# A Nanobody Interface with an Actinomycete HD Domain Protein

The target is an HD domain-containing protein from Actinomycetes, possibly a single domain of it.

Target sequence: MESIDVIADRIAARAHEGQVDKSGVDYIAHLRRVAQRVQPNTVDARAAALLHDVLEDTSVTPDELTLAGMPPHVVRAVELLTRRRGLSNSDYYAQIRGNALALAVKLADIADNSDPSRLSSLDLPTQQRLREKYSTARQQLSGR

Starting nanobody: EVQLVESGGGLVQAGGSLRLSCVASGITLGDGRQAWYRQPPGNERDWVATIQGSWINYADSVKGRFTVSRDNAKNTLYLQMNSLEPEDTATYYCWDKLDEIWGQGTLVTVSS

Co-folded model of the target and the binder:
């Protein structure tokens, strides 16, 4: 029986096929780096990291994740990491703070996105907006 | 400041077409990540499509009928909606990932 992080990798790779990040690198590479970085690095945390944008960017549904073998707490973490119309930024970060798995994934995601080598490949105005975004996100995730 | 403004909604008969626009001001859409969502009356928001660079992904329910495009000279995101069905009735919203901004929405009503 395959572990759920291997299953999650397959789902994410298929769902994000052809998608590239801000630097033009295949999006699955970002997801795999987040999975490698997340702490504690459990099978559940790696699965959630691989899937963390799948509900936001693709046709994959929470029911499909459950049917594929994702435990309820992994599906819940992915749902909490997904933006919704009508959910303020502060409420979004508050719900993530209240869930250890979602918090671990979000911190790893921010760390990968704010890697200086990845940011330096973007134009200066974009670099500045991303630094501001991630600074604000870190502050809100710390409990304010 | 930064705004996204949707337009182009209205009443259309089933089988008809509409083109929605989302004009950005205060930022450049560029090759960034933007999305279309819709909220049917009395229901939860549904994801419709995401664009990032040249990559575009569609919800199964709209695939083949809707087309997303972006005109960077006009700083505008478009949703071309063809073969409209009554189930497509919703308020449509655009979303920009970088600035985490939603538009105010434009209502599409598809009559049978």

The target site spans helices and loops: an acidic patch at Glu56 and Asp57, a loop from Glu17 to Lys22, a basic loop from Arg83 to Arg85, and a helix bearing Arg129, Leu130 and Lys133. Numbering is sequential along each chain rather than following an antibody scheme. All structures and binding effects are computational predictions, not measurements. Each trial mutates the baseline, the best nanobody so far.

## The CDRs across the site

Trial 1 puts glutamine in place of Trp55, tyrosine in place of Ala59 and glutamine in place of Glu100. Trp55 lies against target residues Glu17 to Gln19, Ala59 has no stable contact, and Glu100 pairs with target Arg83. The variant is a far poorer predicted binder and cannot be placed reliably. Losing an aromatic ring or a charge could be responsible, but the effects are inseparable.

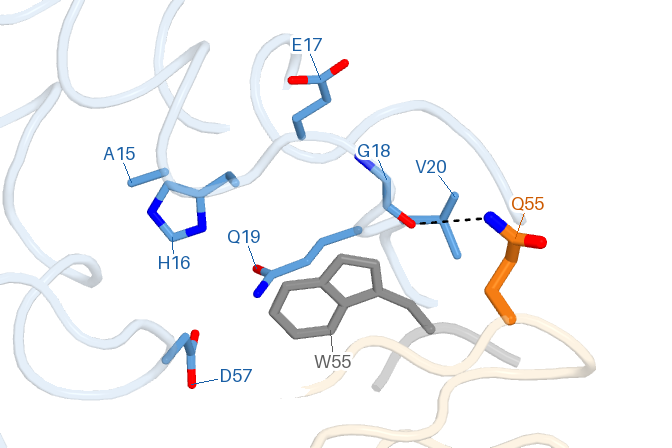
Glutamine in place of Trp55, with the old side chain gray, the new one orange and target residues, including Glu17 to Gln19, blue. Only one of the repeated predictions is pictured each time, with dashes for its possible hydrogen bonds; the description keeps to bonds found in a majority of the models.

Trial 2 tests histidine in place of Arg33, which forms salt bridges with target Asp53 and Asp57, and alanine in place of Leu98, which rests on target Leu130. Predicted binding is about the same, and the baseline stays. His33 hydrogen-bonds to Asp57, while Ala98 only grazes Leu130. Binder Lys97 gains a salt bridge to Asp57, perhaps compensating.

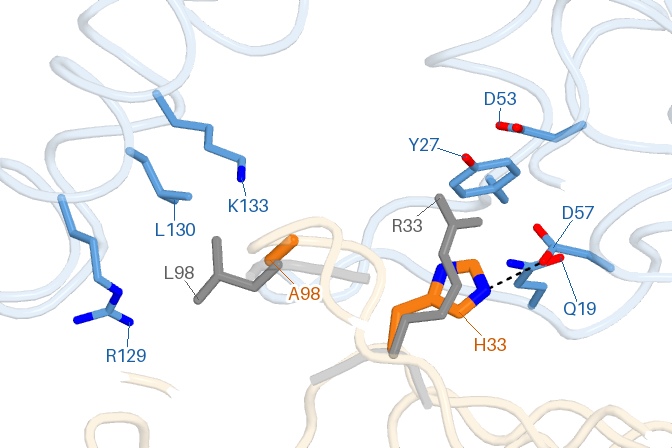
Histidine in place of Arg33 and alanine in place of Leu98, with target Asp53, Asp57 and Leu130.

Trial 3 combines leucine in place of Arg33 with histidine in place of Lys97, the partner of target Glu56. The modelled interface deteriorates sharply, leaving no dependable pose. Removing both positive charges probably leaves the acidic patch unmatched.

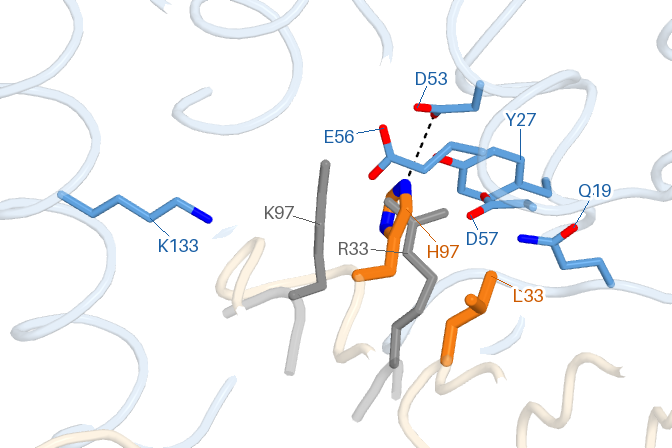
Leucine in place of Arg33 and histidine in place of Lys97, with target Asp53, Glu56 and Asp57.

Trial 4 introduces tyrosine in place of Trp55, which hydrogen-bonds to the backbone of target Glu17. Expected affinity is similar, and the mutation is not kept. Tyrosine loses that bond but still covers target Gly18 and Gln19, suggesting that a smaller ring suffices.

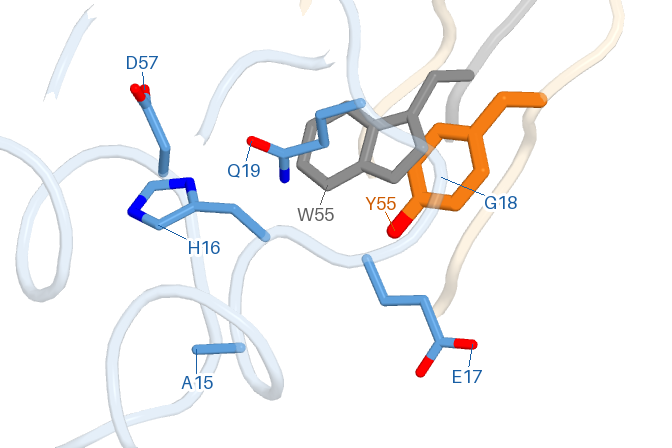
Tyrosine in place of Trp55, with target Glu17, Gly18 and Gln19.

Trial 5 puts tyrosine in place of Trp95, which leans on target Arg83. The modelled interface holds level, so the baseline stands. Tyrosine preserves the contact, which apparently does not require the larger ring.

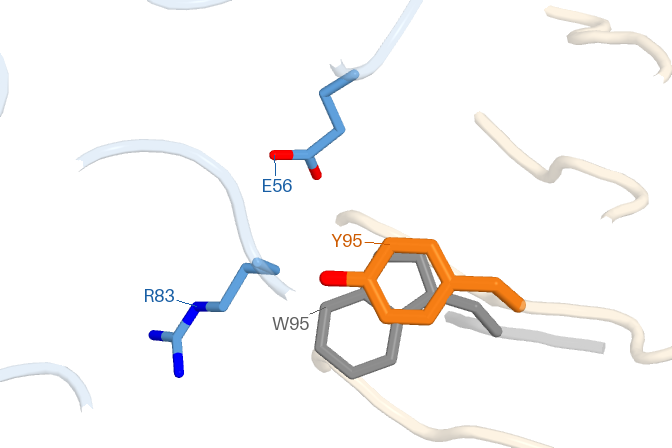
Tyrosine in place of Trp95, with target Glu56 and Arg83.

Trial 6 alters CDR1, with tyrosine in place of Ile27, which brushes target Arg129, and glutamine in place of Thr28, which has no lasting partner. Predicted binding is essentially unchanged, and neither is retained. Neither new residue engages the target consistently, so both positions seem peripheral.

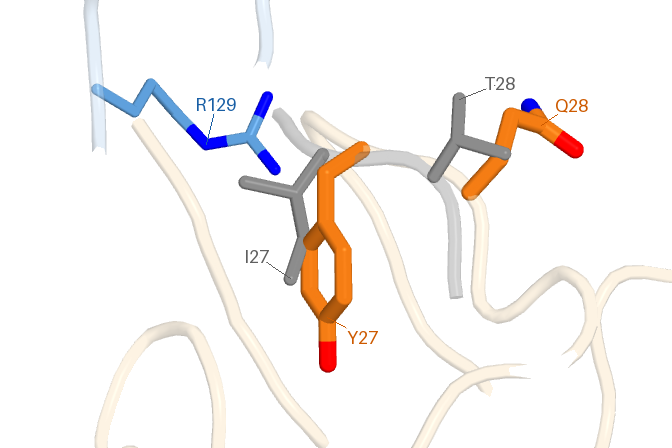
Tyrosine in place of Ile27 and glutamine in place of Thr28, with target Arg129.

Trial 7 sets tryptophan in place of both Lys97 and Glu100, which pair with target Glu56 and Arg83 respectively. The variant is predicted to bind far more weakly, with no reliable arrangement. Bulky neutral rings cannot replace salt bridges and may also crowd the interface.

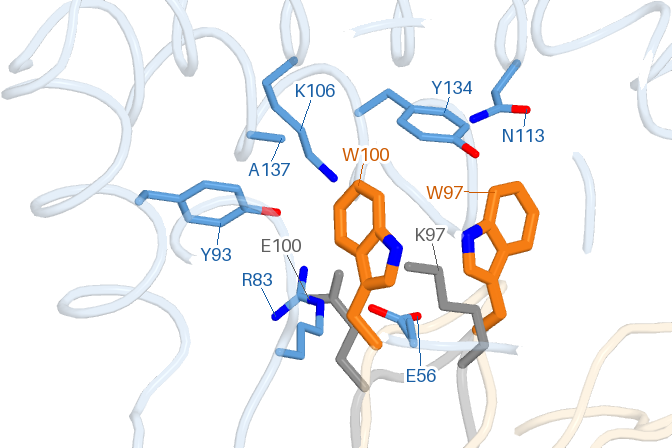
Tryptophan in place of Lys97 and Glu100, with target Glu56 and Arg83.

## CDR2 and the target's Glu17 to Lys22 loop

Trial 8 uses asparagine in place of Gln52, which hydrogen-bonds to target Gln19 and the Val20 backbone, and tyrosine in place of Trp55, which covers the same loop. Predicted affinity is comparable, and the baseline remains. Tyr55 touches target Gly18 and Asn52 keeps the backbone bond, so the two amides appear interchangeable.

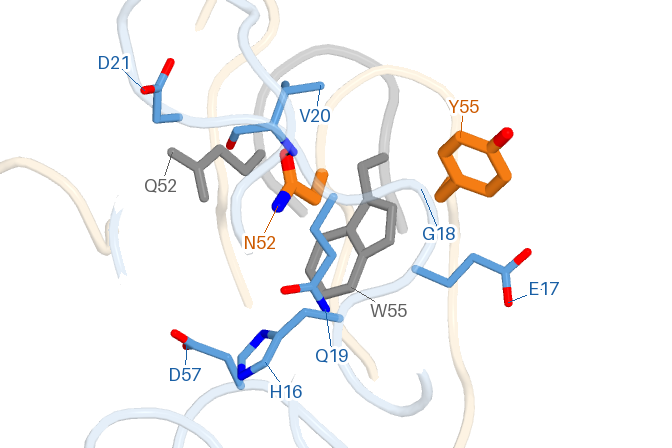
Asparagine in place of Gln52 and tyrosine in place of Trp55, with target Gly18, Gln19 and Val20.

Trial 9 pairs tyrosine in place of Trp55 with arginine in place of Asn57, which hydrogen-bonds to the backbone of target Asp57. The result is a better predicted binder and becomes the baseline. Tyr55 keeps tryptophan's loop contacts, while Arg57 only skims target Ala15 and Glu17. Since tyrosine alone was neutral, arginine probably contributes, perhaps through its charge near acidic residues, although its sparse contacts do not explain the gain.

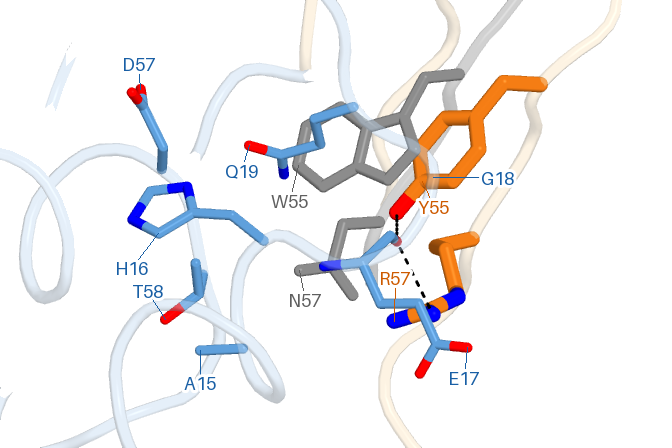
Tyrosine in place of Trp55 and arginine in place of Asn57, with target Ala15, Glu17 and Asp57.

Trial 10 tests tyrosine in place of Gly32, which lacks a stable contact, and asparagine in place of Gln52, which holds target Val20. The modelled interface is no better or worse, and both are set aside. Asn52 retains the backbone bond, and Tyr32 reaches target Lys22 without evident benefit.

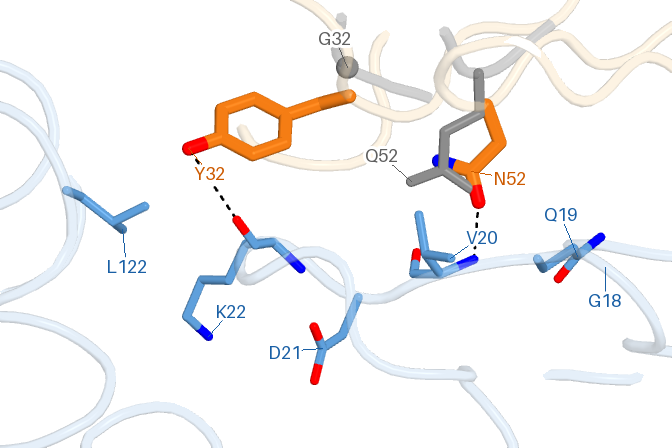
Tyrosine in place of Gly32 and asparagine in place of Gln52, with target Gln19, Val20 and Lys22.

## CDR3, neighbouring loops and the charged surfaces

Trial 11 introduces arginine in place of Ser54, which has no regular partner, and glutamine in place of Asp99, which forms a salt bridge with target Arg129. Predicted binding is much weaker, and the pose is uncertain. The added arginine, the lost bridge or their combination could be the cause.

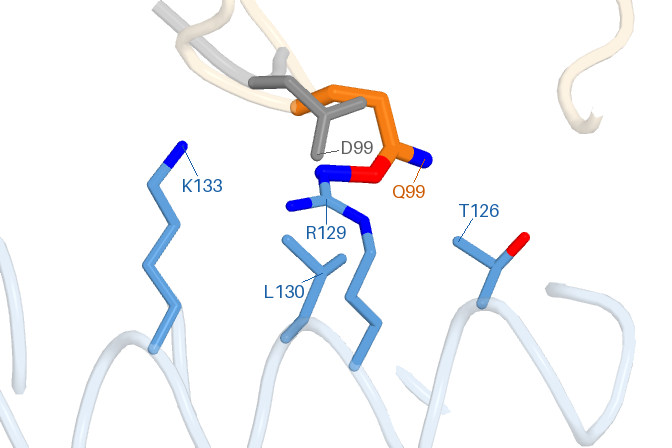
Glutamine in place of Asp99, with target Arg129 and Lys133.

Trial 12 puts lysine in place of Arg33, asparagine in place of Leu98 and isoleucine in place of Asp99. On the target, Arg33 contacts Gln19, Val20, Tyr27 and Asp57, Leu98 meets Lys22 and Leu130, and Asp99 pairs with Arg129. The combination is expected to reduce affinity greatly. No trustworthy pose emerges, possibly because several contact regions are disturbed at once.

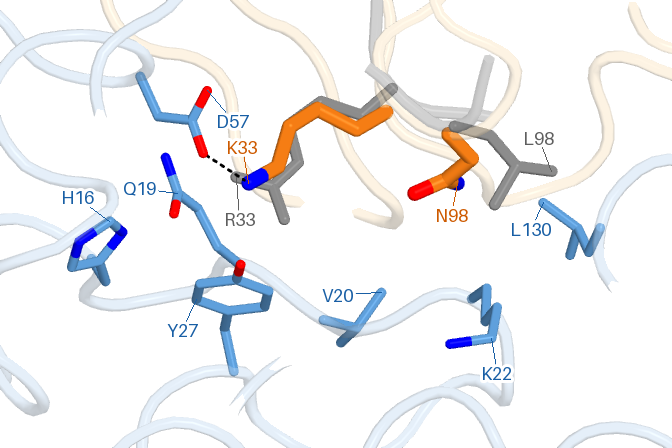
Lysine in place of Arg33 and asparagine in place of Leu98, with target Lys22, Asp57 and Leu130.

Trial 13 combines valine in place of Gln52, arginine in place of Trp95 and glutamine in place of Asp99. Gln52 holds target Val20, Trp95 lies against target Glu56 and Arg83, and Asp99 pairs with target Arg129. The modelled interface improves, and all three enter the baseline. Val52 rests against target Asp21 and Lys22, Gln99 still touches Arg129, and Arg95 forms a salt bridge with Glu56 despite the nearby positive Arg83. The new packing and charge pair may both help. Evidently the bridge from Asp99 is dispensable here.

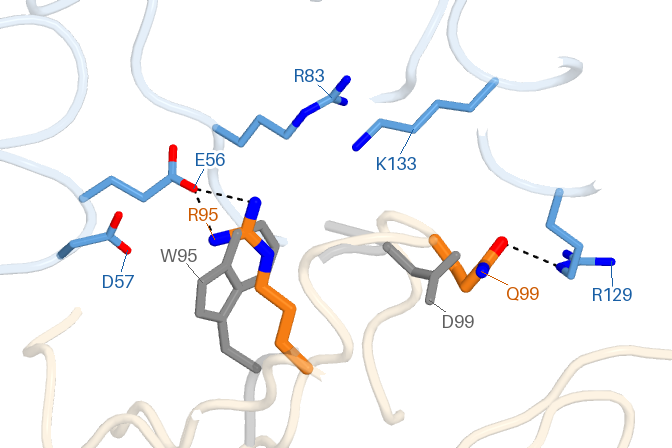
Arginine in place of Trp95 and glutamine in place of Asp99, with target Glu56, Arg83 and Arg129.

Trial 14 tests asparagine in place of Val52, which contacts target Asp21 and Lys22. The variant is a much poorer predicted binder. Asn52 instead touches target Gln19 and bonds to the Val20 backbone, while binder Arg95 loses its packing against target Glu56. Asparagine matched glutamine earlier, but in this setting valine's nonpolar packing seems worth more than an amide's hydrogen bond.

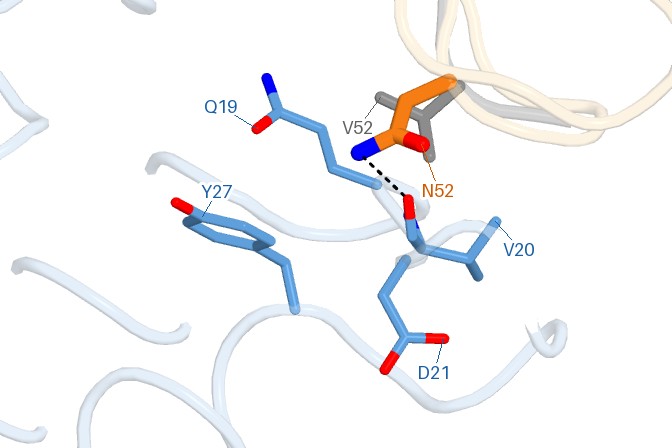
Asparagine in place of Val52, with the old binder overlaid on the new pose beside target Gln19, Val20 and Asp21.

Trial 15 puts tyrosine in place of Gln99, which lies against target Arg129. The variant is predicted to bind far more tightly and becomes the baseline. Tyr99 keeps the same partner, which binder Leu98 now touches too, and binder Arg57 reaches target His16. An aromatic face probably suits arginine's flat, charged group, potentially through a cation–π interaction.

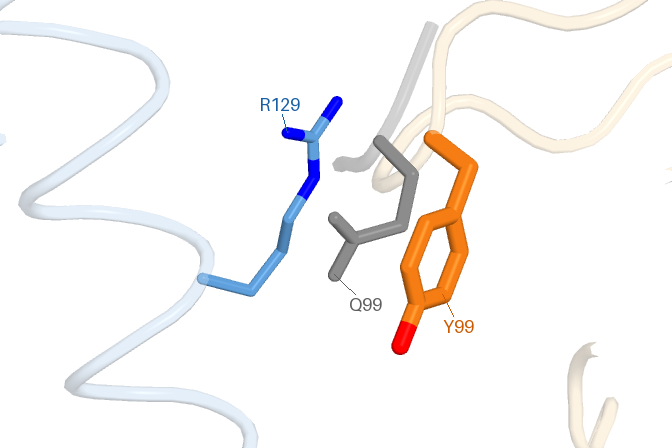
Tyrosine in place of Gln99, with target Arg129.

Trial 16 introduces glutamine in place of Arg33, aspartate in place of Lys97 and tyrosine in place of Glu100. All three form salt bridges with the target: Arg33 with Asp57, Lys97 with Glu56 and Asp57, and Glu100 with Arg83 and Lys133. The modelled interface deteriorates severely, with no credible placement. Lost charge pairs and an acid facing the acidic patch are likely causes.

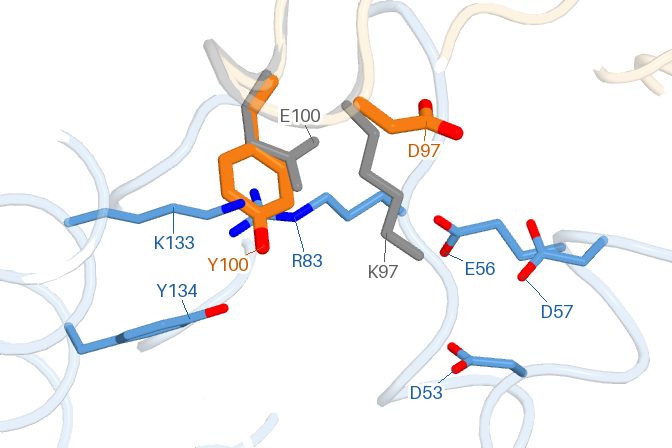
Aspartate in place of Lys97 and tyrosine in place of Glu100, overlaid on the earlier pose with target Glu56, Asp57, Arg83 and Lys133.

Trial 17 tests aspartate in place of Glu100, the partner of target Arg83 and Lys133. Predicted binding is about equal, and glutamate stays. Asp100 keeps both salt bridges, suggesting that charge matters more than length.

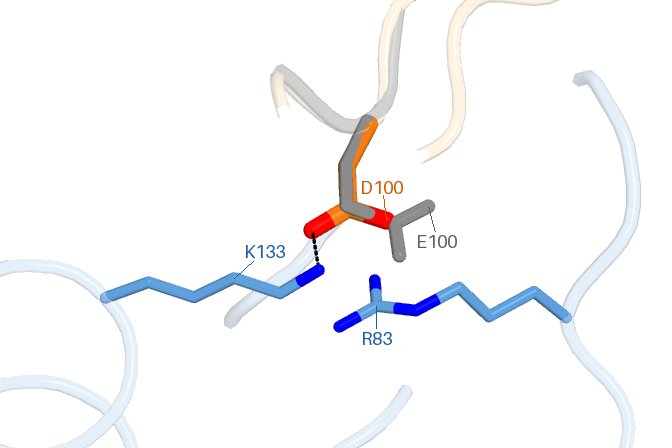
Aspartate in place of Glu100, with target Arg83 and Lys133.

## The interface as a whole

The best design comes from trial 15 and is a far better predicted binder than the start, with a confidently modelled interface. Its new residues are Val52, Tyr55, Arg57, Arg95 and Tyr99.

Final sequence: EVQLVESGGGLVQAGGSLRLSCVASGITLGDGRQAWYRQPPGNERDWVATIVGSYIRYADSVKGRFTVSRDNAKNTLYLQMNSLEPEDTATYYCRDKLYEIWGQGTLVTVSS

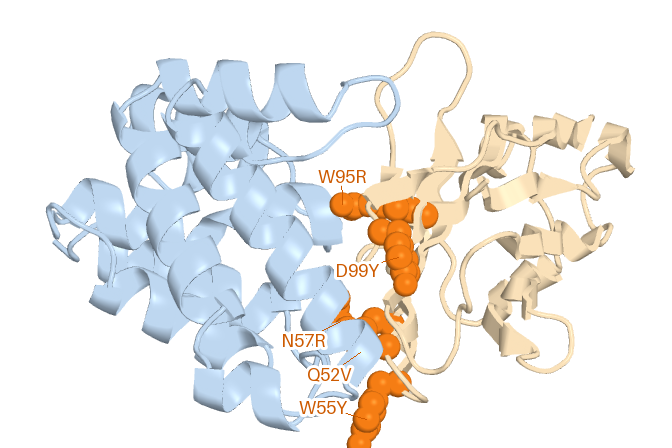
The final complex, with the target pale blue, the binder pale orange and the mutated side chains as orange spheres.

The predictions favor complementary charges: binder Arg33, Arg95 and Lys97 against target Glu56 and Asp57, and an acid at binder position 100 between target Arg83 and Lys133. Single mutations most clearly support tyrosine at 99, against target Arg129, and valine at 52, against target Lys22. An aromatic residue at 55 and arginine at 57 suit the target's Ala15 to Val20 segment, where Arg57 ultimately makes backbone hydrogen bonds. Binder framework residues, including Tyr37, Arg45, Trp47 and Trp102, also contact the acidic patch or basic loop, but remain untested.

The predictions argue against asparagine in place of Val52 and against removing several charge pairs together, while larger side chains at binder positions 27, 28 and 32 bring no evident gain.